Engineer: The target is RstB1 from Vibrio: MSVITPEELKKAAGLPEHANFHGWLIHSPENDDFLLKYKEKGIVISKTWCGLPDQAIRFNRFVRALKVIELLELHNQAIIVAAFDLGRQIIVLAPNDFRERMSLPSSNPFRAHAILN

The starting minibinder is: HSKLLFSNFVNLTNGDTLLIEQYENGNLVFTIRSKKGVDPLILDTKKGHPSERQLEDVRKFLQRFVSPENAEELMEVVYDFVEEIKKQ

Analyst: Every structure and binding effect here is a computational prediction, not a measurement.

Engineer: Is the binder mutation L5Y likely to make it stickier toward the target?

Analyst: No, likely less sticky. Leu5, in the binder's first strand, makes a backbone hydrogen bond with target Gly51. The tyrosine variant cannot be placed reliably, so the cause is unclear.

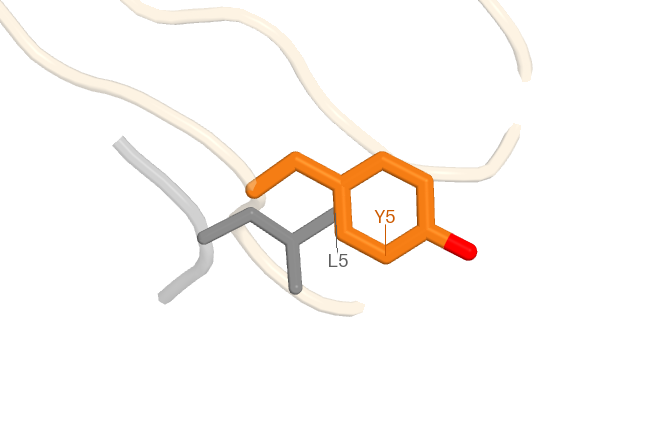
L5Y, with the old side chain gray and the new one orange; target residues, blue in other close-ups, are too distant to appear. Throughout, dashed lines are the polar contacts of just the one model drawn; the discussion ignores those that don't recur across predictions.

Engineer: Up, down, or flat: binding after D80Y?

Analyst: Down, in the prediction. Asp80, in the binder's second helix, forms a salt bridge with target Lys39. Tyrosine's position is uncertain, but losing the negative charge is a plausible cause.

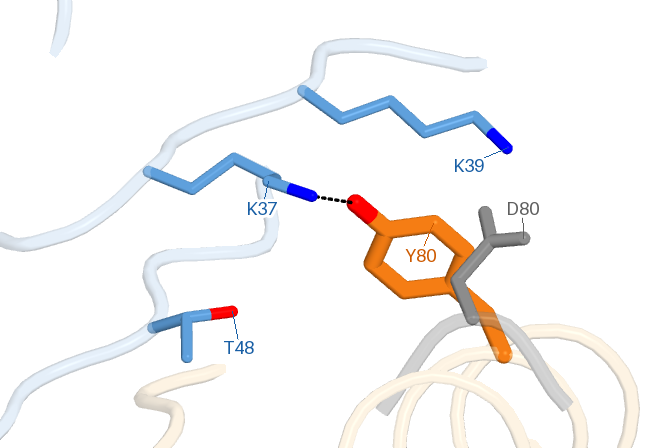
D80Y beside target Lys37, Lys39 and Thr48.

Engineer: Would D80E hurt the binder's grip?

Analyst: No, it should improve it greatly. Glutamate keeps the salt bridge with target Lys39, and its extra methylene may let the charges meet more comfortably. D80E joins the parent sequence.

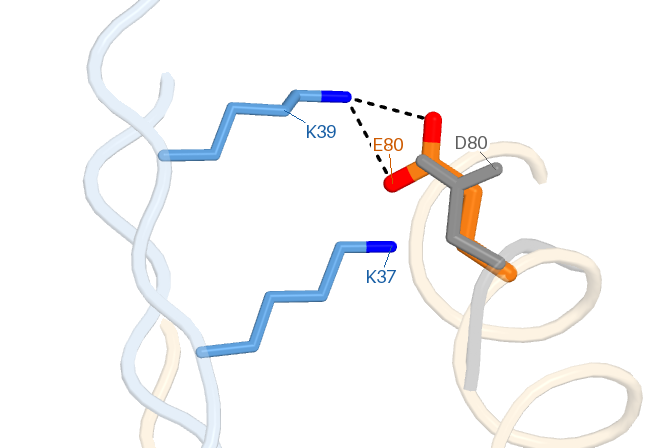
D80E beside target Lys37 and Lys39.

Engineer: Is N11Y likely to make that parent sequence stickier?

Analyst: No, likely far less sticky. Binder Asn11 pairs with target Ile45 through the first strand's backbone. No dependable structure emerges for tyrosine, leaving the drop unexplained.

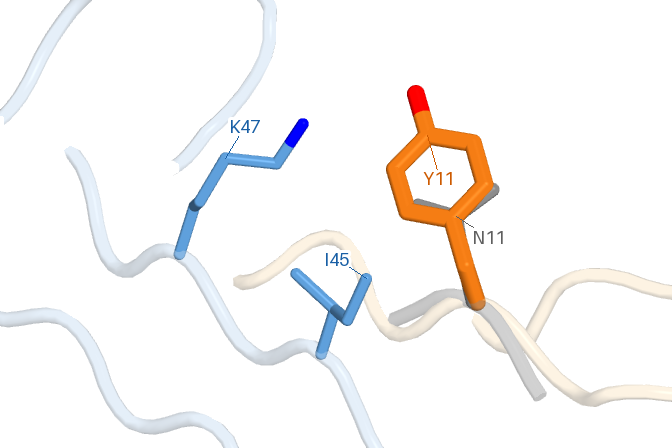
N11Y with target Ile45 and Lys47.

Engineer: Does binding go up, down, or stay flat after E73L?

Analyst: Up, as modelled. In the binder's second helix, Glu73 rests against target Ile43, while leucine reaches both Ile43 and Val44. A nonpolar side chain probably suits this greasy patch better. Binder Asn8 and Val77 also gain packing against target Thr48 and Ser46, respectively. E73L is carried forward.

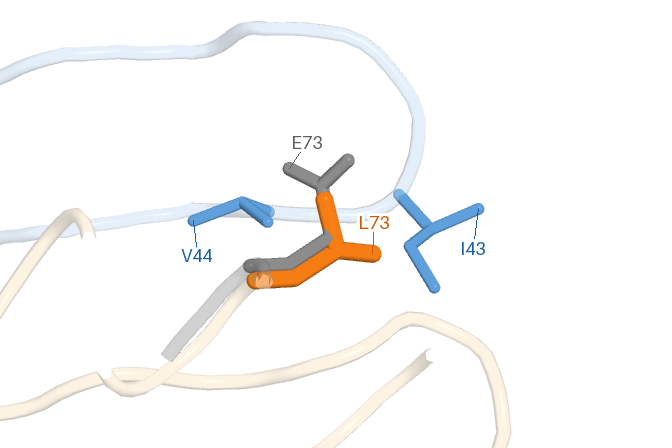
E73L with target Ile43 and Val44.

Engineer: Would E80K hurt the grip?

Analyst: Yes, it is predicted to weaken binding sharply. Binder Glu80 pairs with target Lys39. The variant's arrangement is uncertain, but lysine would presumably turn that attraction into repulsion.

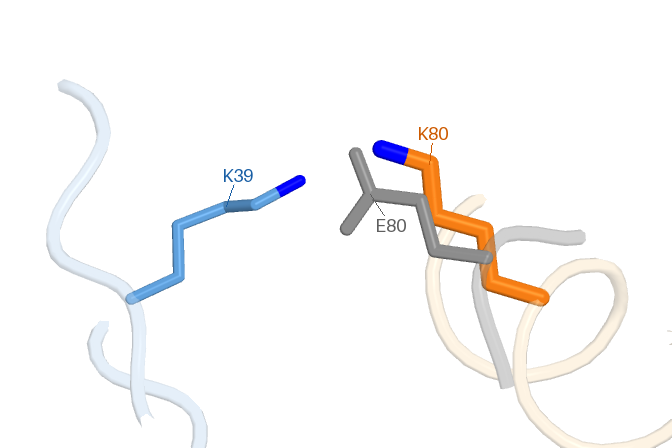
E80K beside target Lys39.

Engineer: Is S7E likely to make the binder stickier?

Analyst: No, likely much less sticky. Glutamate keeps binder Ser7's backbone hydrogen bond with target Trp49, and both it and binder Phe9 now lean on that tryptophan. However, it puts a negative charge near target Asp33, which may contribute to the loss.

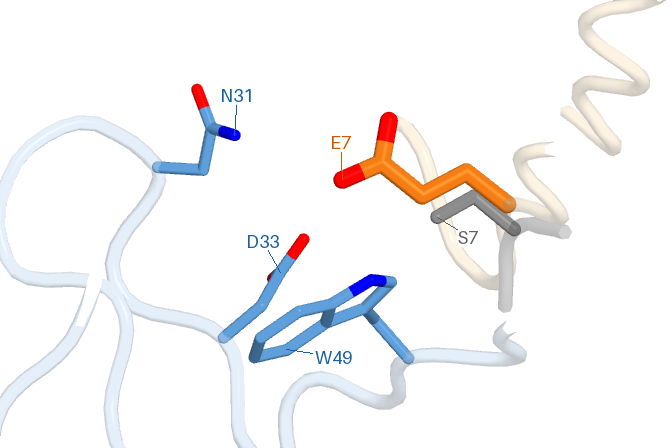
S7E with target Asn31, Asp33 and Trp49.

Engineer: Up, down, or flat after N70I?

Analyst: Far down, by prediction. Asn70, in the binder's second helix, only grazes target Ile43, as does isoleucine. Binder Glu76 even gains a salt bridge with target Lys41, so the contacts don't explain this trial.

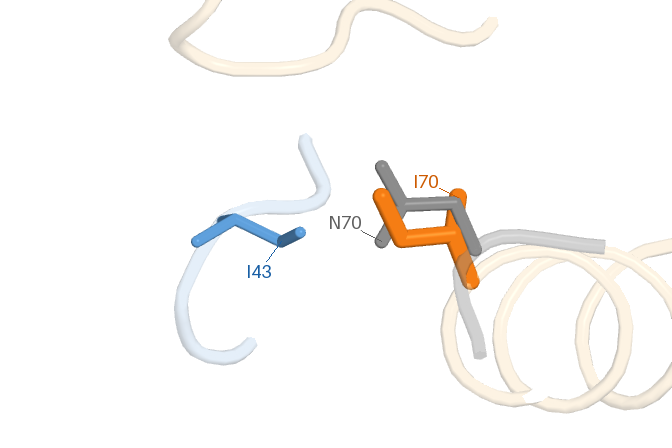
N70I near target Ile43.

Engineer: Would V10I hurt the grip?

Analyst: No, binding should hold about steady. Val10, in the binder's first strand, just brushes target Val44, Ile45 and Ser46. Isoleucine packs against Ser46, and binder Asn8 gains a hydrogen bond to target Lys47's backbone, but binder Val77 loses its Ser46 contact. These shifts may cancel out, and the parent sequence keeps valine.

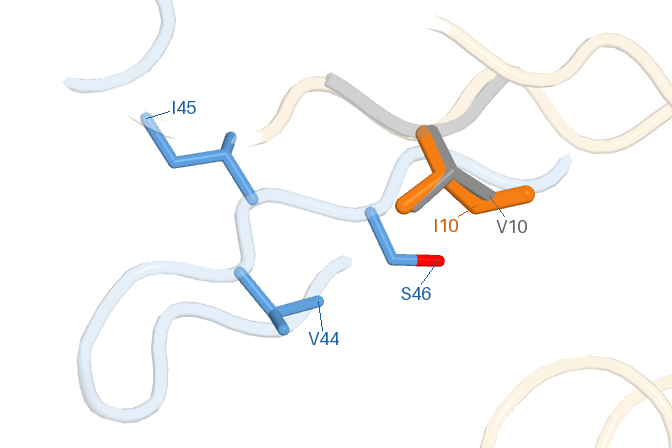
V10I with target Val44, Ile45 and Ser46.

Engineer: Is N70L likely to make the binder stickier?

Analyst: No, likely far less sticky. Leucine skims target Ile43, as asparagine does, and also Val44. Binder Phe9, Val10 and Leu73 gain packing, but binder Leu12 loses its hold on Ile43 and Val44, and binder Thr13 its backbone bond to Ile43. With both hydrophobic replacements faring badly, Asn70 may support the binder's local shape.

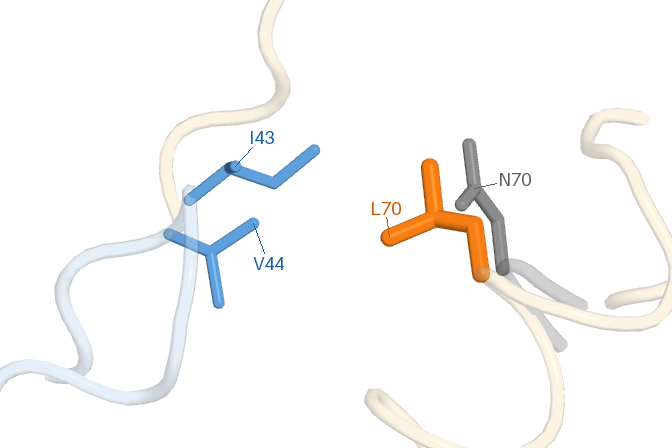
N70L near target Ile43 and Val44.

Engineer: Up, down, or flat after T13W?

Analyst: Predicted binding goes far down. Thr13, in the loop after the binder's first strand, lies against target Ile43 and shares a backbone hydrogen bond with it. Tryptophan keeps both contacts and adds target Gly42, while binder Phe9 gains packing on target Lys47. Nothing there explains the loss, though the loop may tolerate bulk poorly.

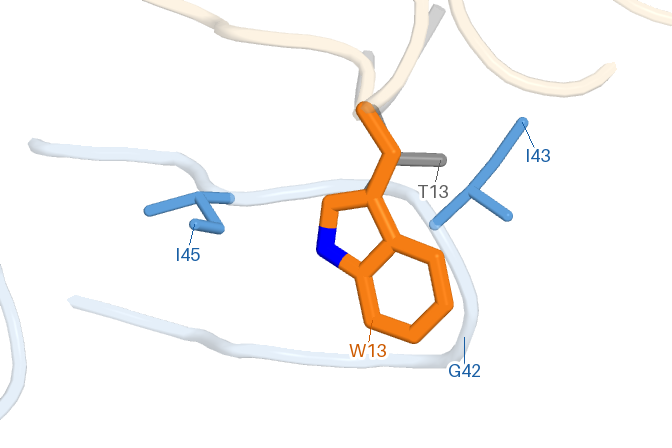
T13W with target Gly42, Ile43 and Ile45.

Engineer: Would F6M hurt the grip?

Analyst: No, it should stay about the same. Phe6, in the binder's first strand, nestles against target Leu36, Cys50 and Gln55. Methionine meets target Thr48 instead, and binder Glu84 loses its Leu36 contact. One kind of packing seems to substitute for another. Phe6 stays.

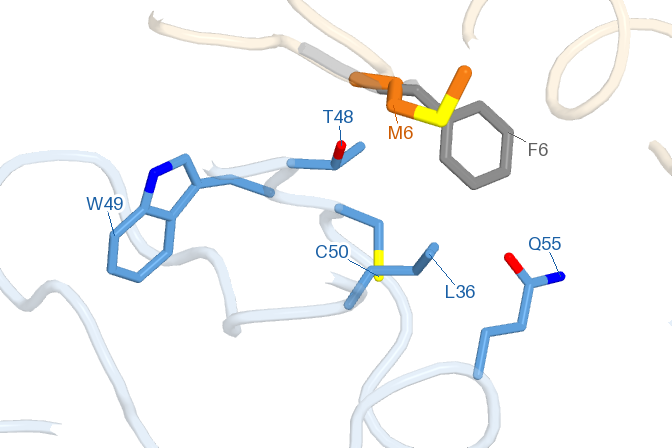
F6M with target Leu36, Thr48, Trp49, Cys50 and Gln55.

Engineer: Is E84W likely to make the binder stickier?

Analyst: No, likely less sticky. Glu84, in the binder's second helix, touches target Leu36 and forms a salt bridge with target Lys37. Tryptophan lies against both and target Thr48, but cannot pair charges. Binder Leu5 also loses its backbone bond, and binder Asn8 and Val77 lose packing, suggesting the large ring unsettles the fit.

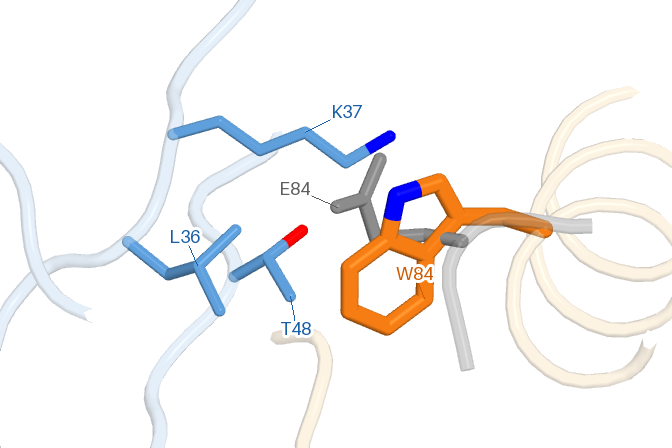
E84W with target Leu36, Lys37 and Thr48.

Engineer: Up, down, or flat after L5V?

Analyst: Steeply down, as computed. The backbone bond to target Gly51 survives, but binder Val77, Phe81 and Glu84 lose packing against target Ser46, Thr48 and Leu36, respectively. Leucine's particular shape may help position the binder's helix.

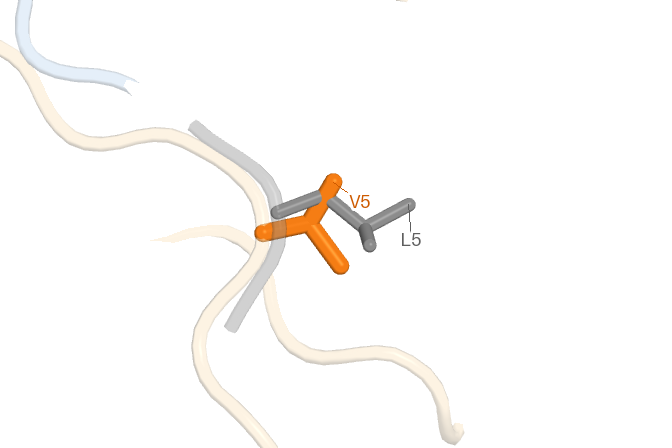
L5V, with no target residue near enough to draw.

Engineer: Would S7N hurt the grip?

Analyst: Yes, it should weaken binding greatly. Asparagine keeps serine's backbone bond to target Trp49, packs against that residue and adds a hydrogen bond to target Asp33, so the contacts offer no explanation. Since glutamate also fares badly, this strand position may need a small side chain.

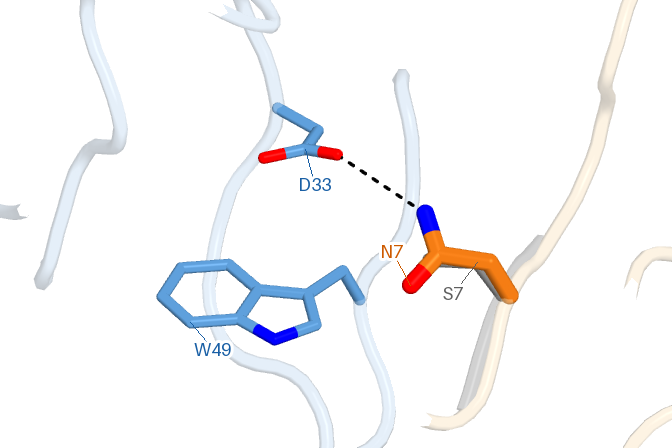
S7N with target Asp33 and Trp49.

Engineer: Is N11M likely to make the binder stickier?

Analyst: No, likely less sticky. Methionine makes the same backbone hydrogen bond to target Ile45 as binder Asn11, so the reason remains open.

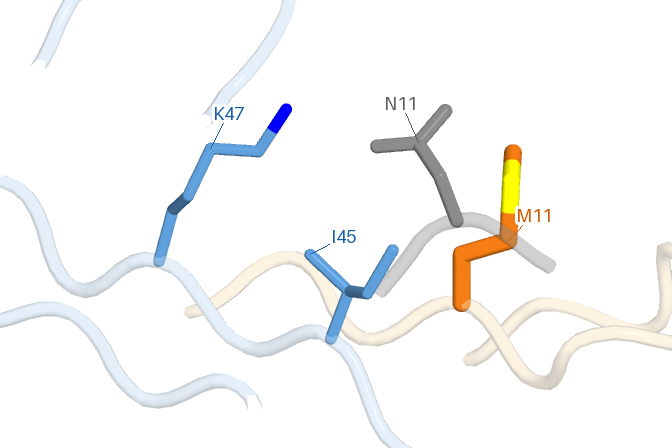
N11M with target Ile45 and Lys47.

Engineer: Up, down, or flat after V10T?

Analyst: Up, in the prediction. Threonine is shaped like valine but carries a hydroxyl. It packs against target Ser46 and hydrogen-bonds to it, where valine hardly makes contact. Binder Asn8 gains a bond to target Lys47's backbone, though it and binder Val77 lose packing. Isoleucine brings similar shifts without benefit, so the Ser46 hydrogen bond probably makes the difference. V10T joins the parent sequence.

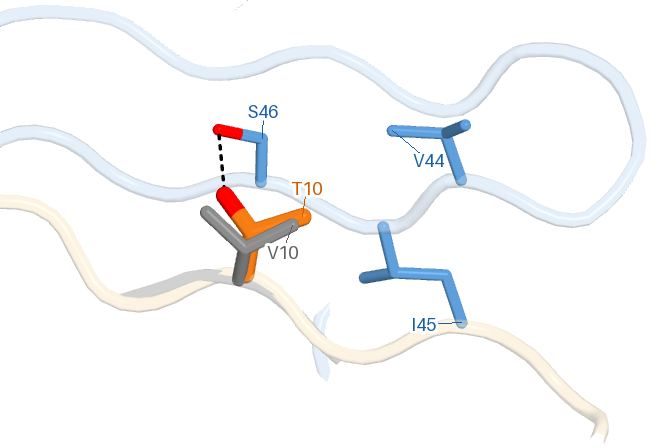
V10T with target Val44, Ile45 and Ser46.

Engineer: Which design comes out best overall?

Analyst: D80E/E73L/V10T, which has a confidently modelled interface and is predicted to bind far better than the start: HSKLLFSNFTNLTNGDTLLIEQYENGNLVFTIRSKKGVDPLILDTKKGHPSERQLEDVRKFLQRFVSPENAELLMEVVYEFVEEIKKQ

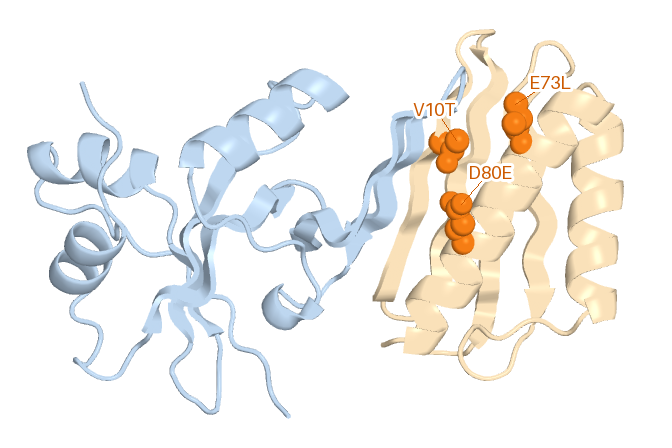
The final complex, with the target pale blue, the binder pale orange and the D80E/E73L/V10T side chains as orange spheres.

Engineer: What does this target want from a binder?

Analyst: The predictions favor a strand paired along target Ile43 to Gly51, held by backbone hydrogen bonds from binder Leu5, Ser7, Phe9, Asn11 and the loop residue Thr13. Between these, binder Asn8 and Thr10 offer polar side chains to target Ser46, with Asn8 also reaching target Thr48. Binder Phe6 covers target Leu36, Cys50 and Gln55, although methionine does about as well.

Nonpolar side chains are favored against target Ile43 and Val44, where binder Leu12 and Leu73 sit. Further along the helix, binder Phe81 rests on target Thr48, and binder Glu80 and Glu84 pair with target Lys39 and Lys37. At position 80, glutamate is much preferred to aspartate.

On the binder, the predictions argue against removing either acid, enlarging Ser7 or Thr13, making Asn11 or Asn70 more hydrophobic, or swapping Leu5 for valine or tyrosine. Extra contacts alone do not ensure better predicted binding, and even side chains that scarcely reach the target can matter greatly.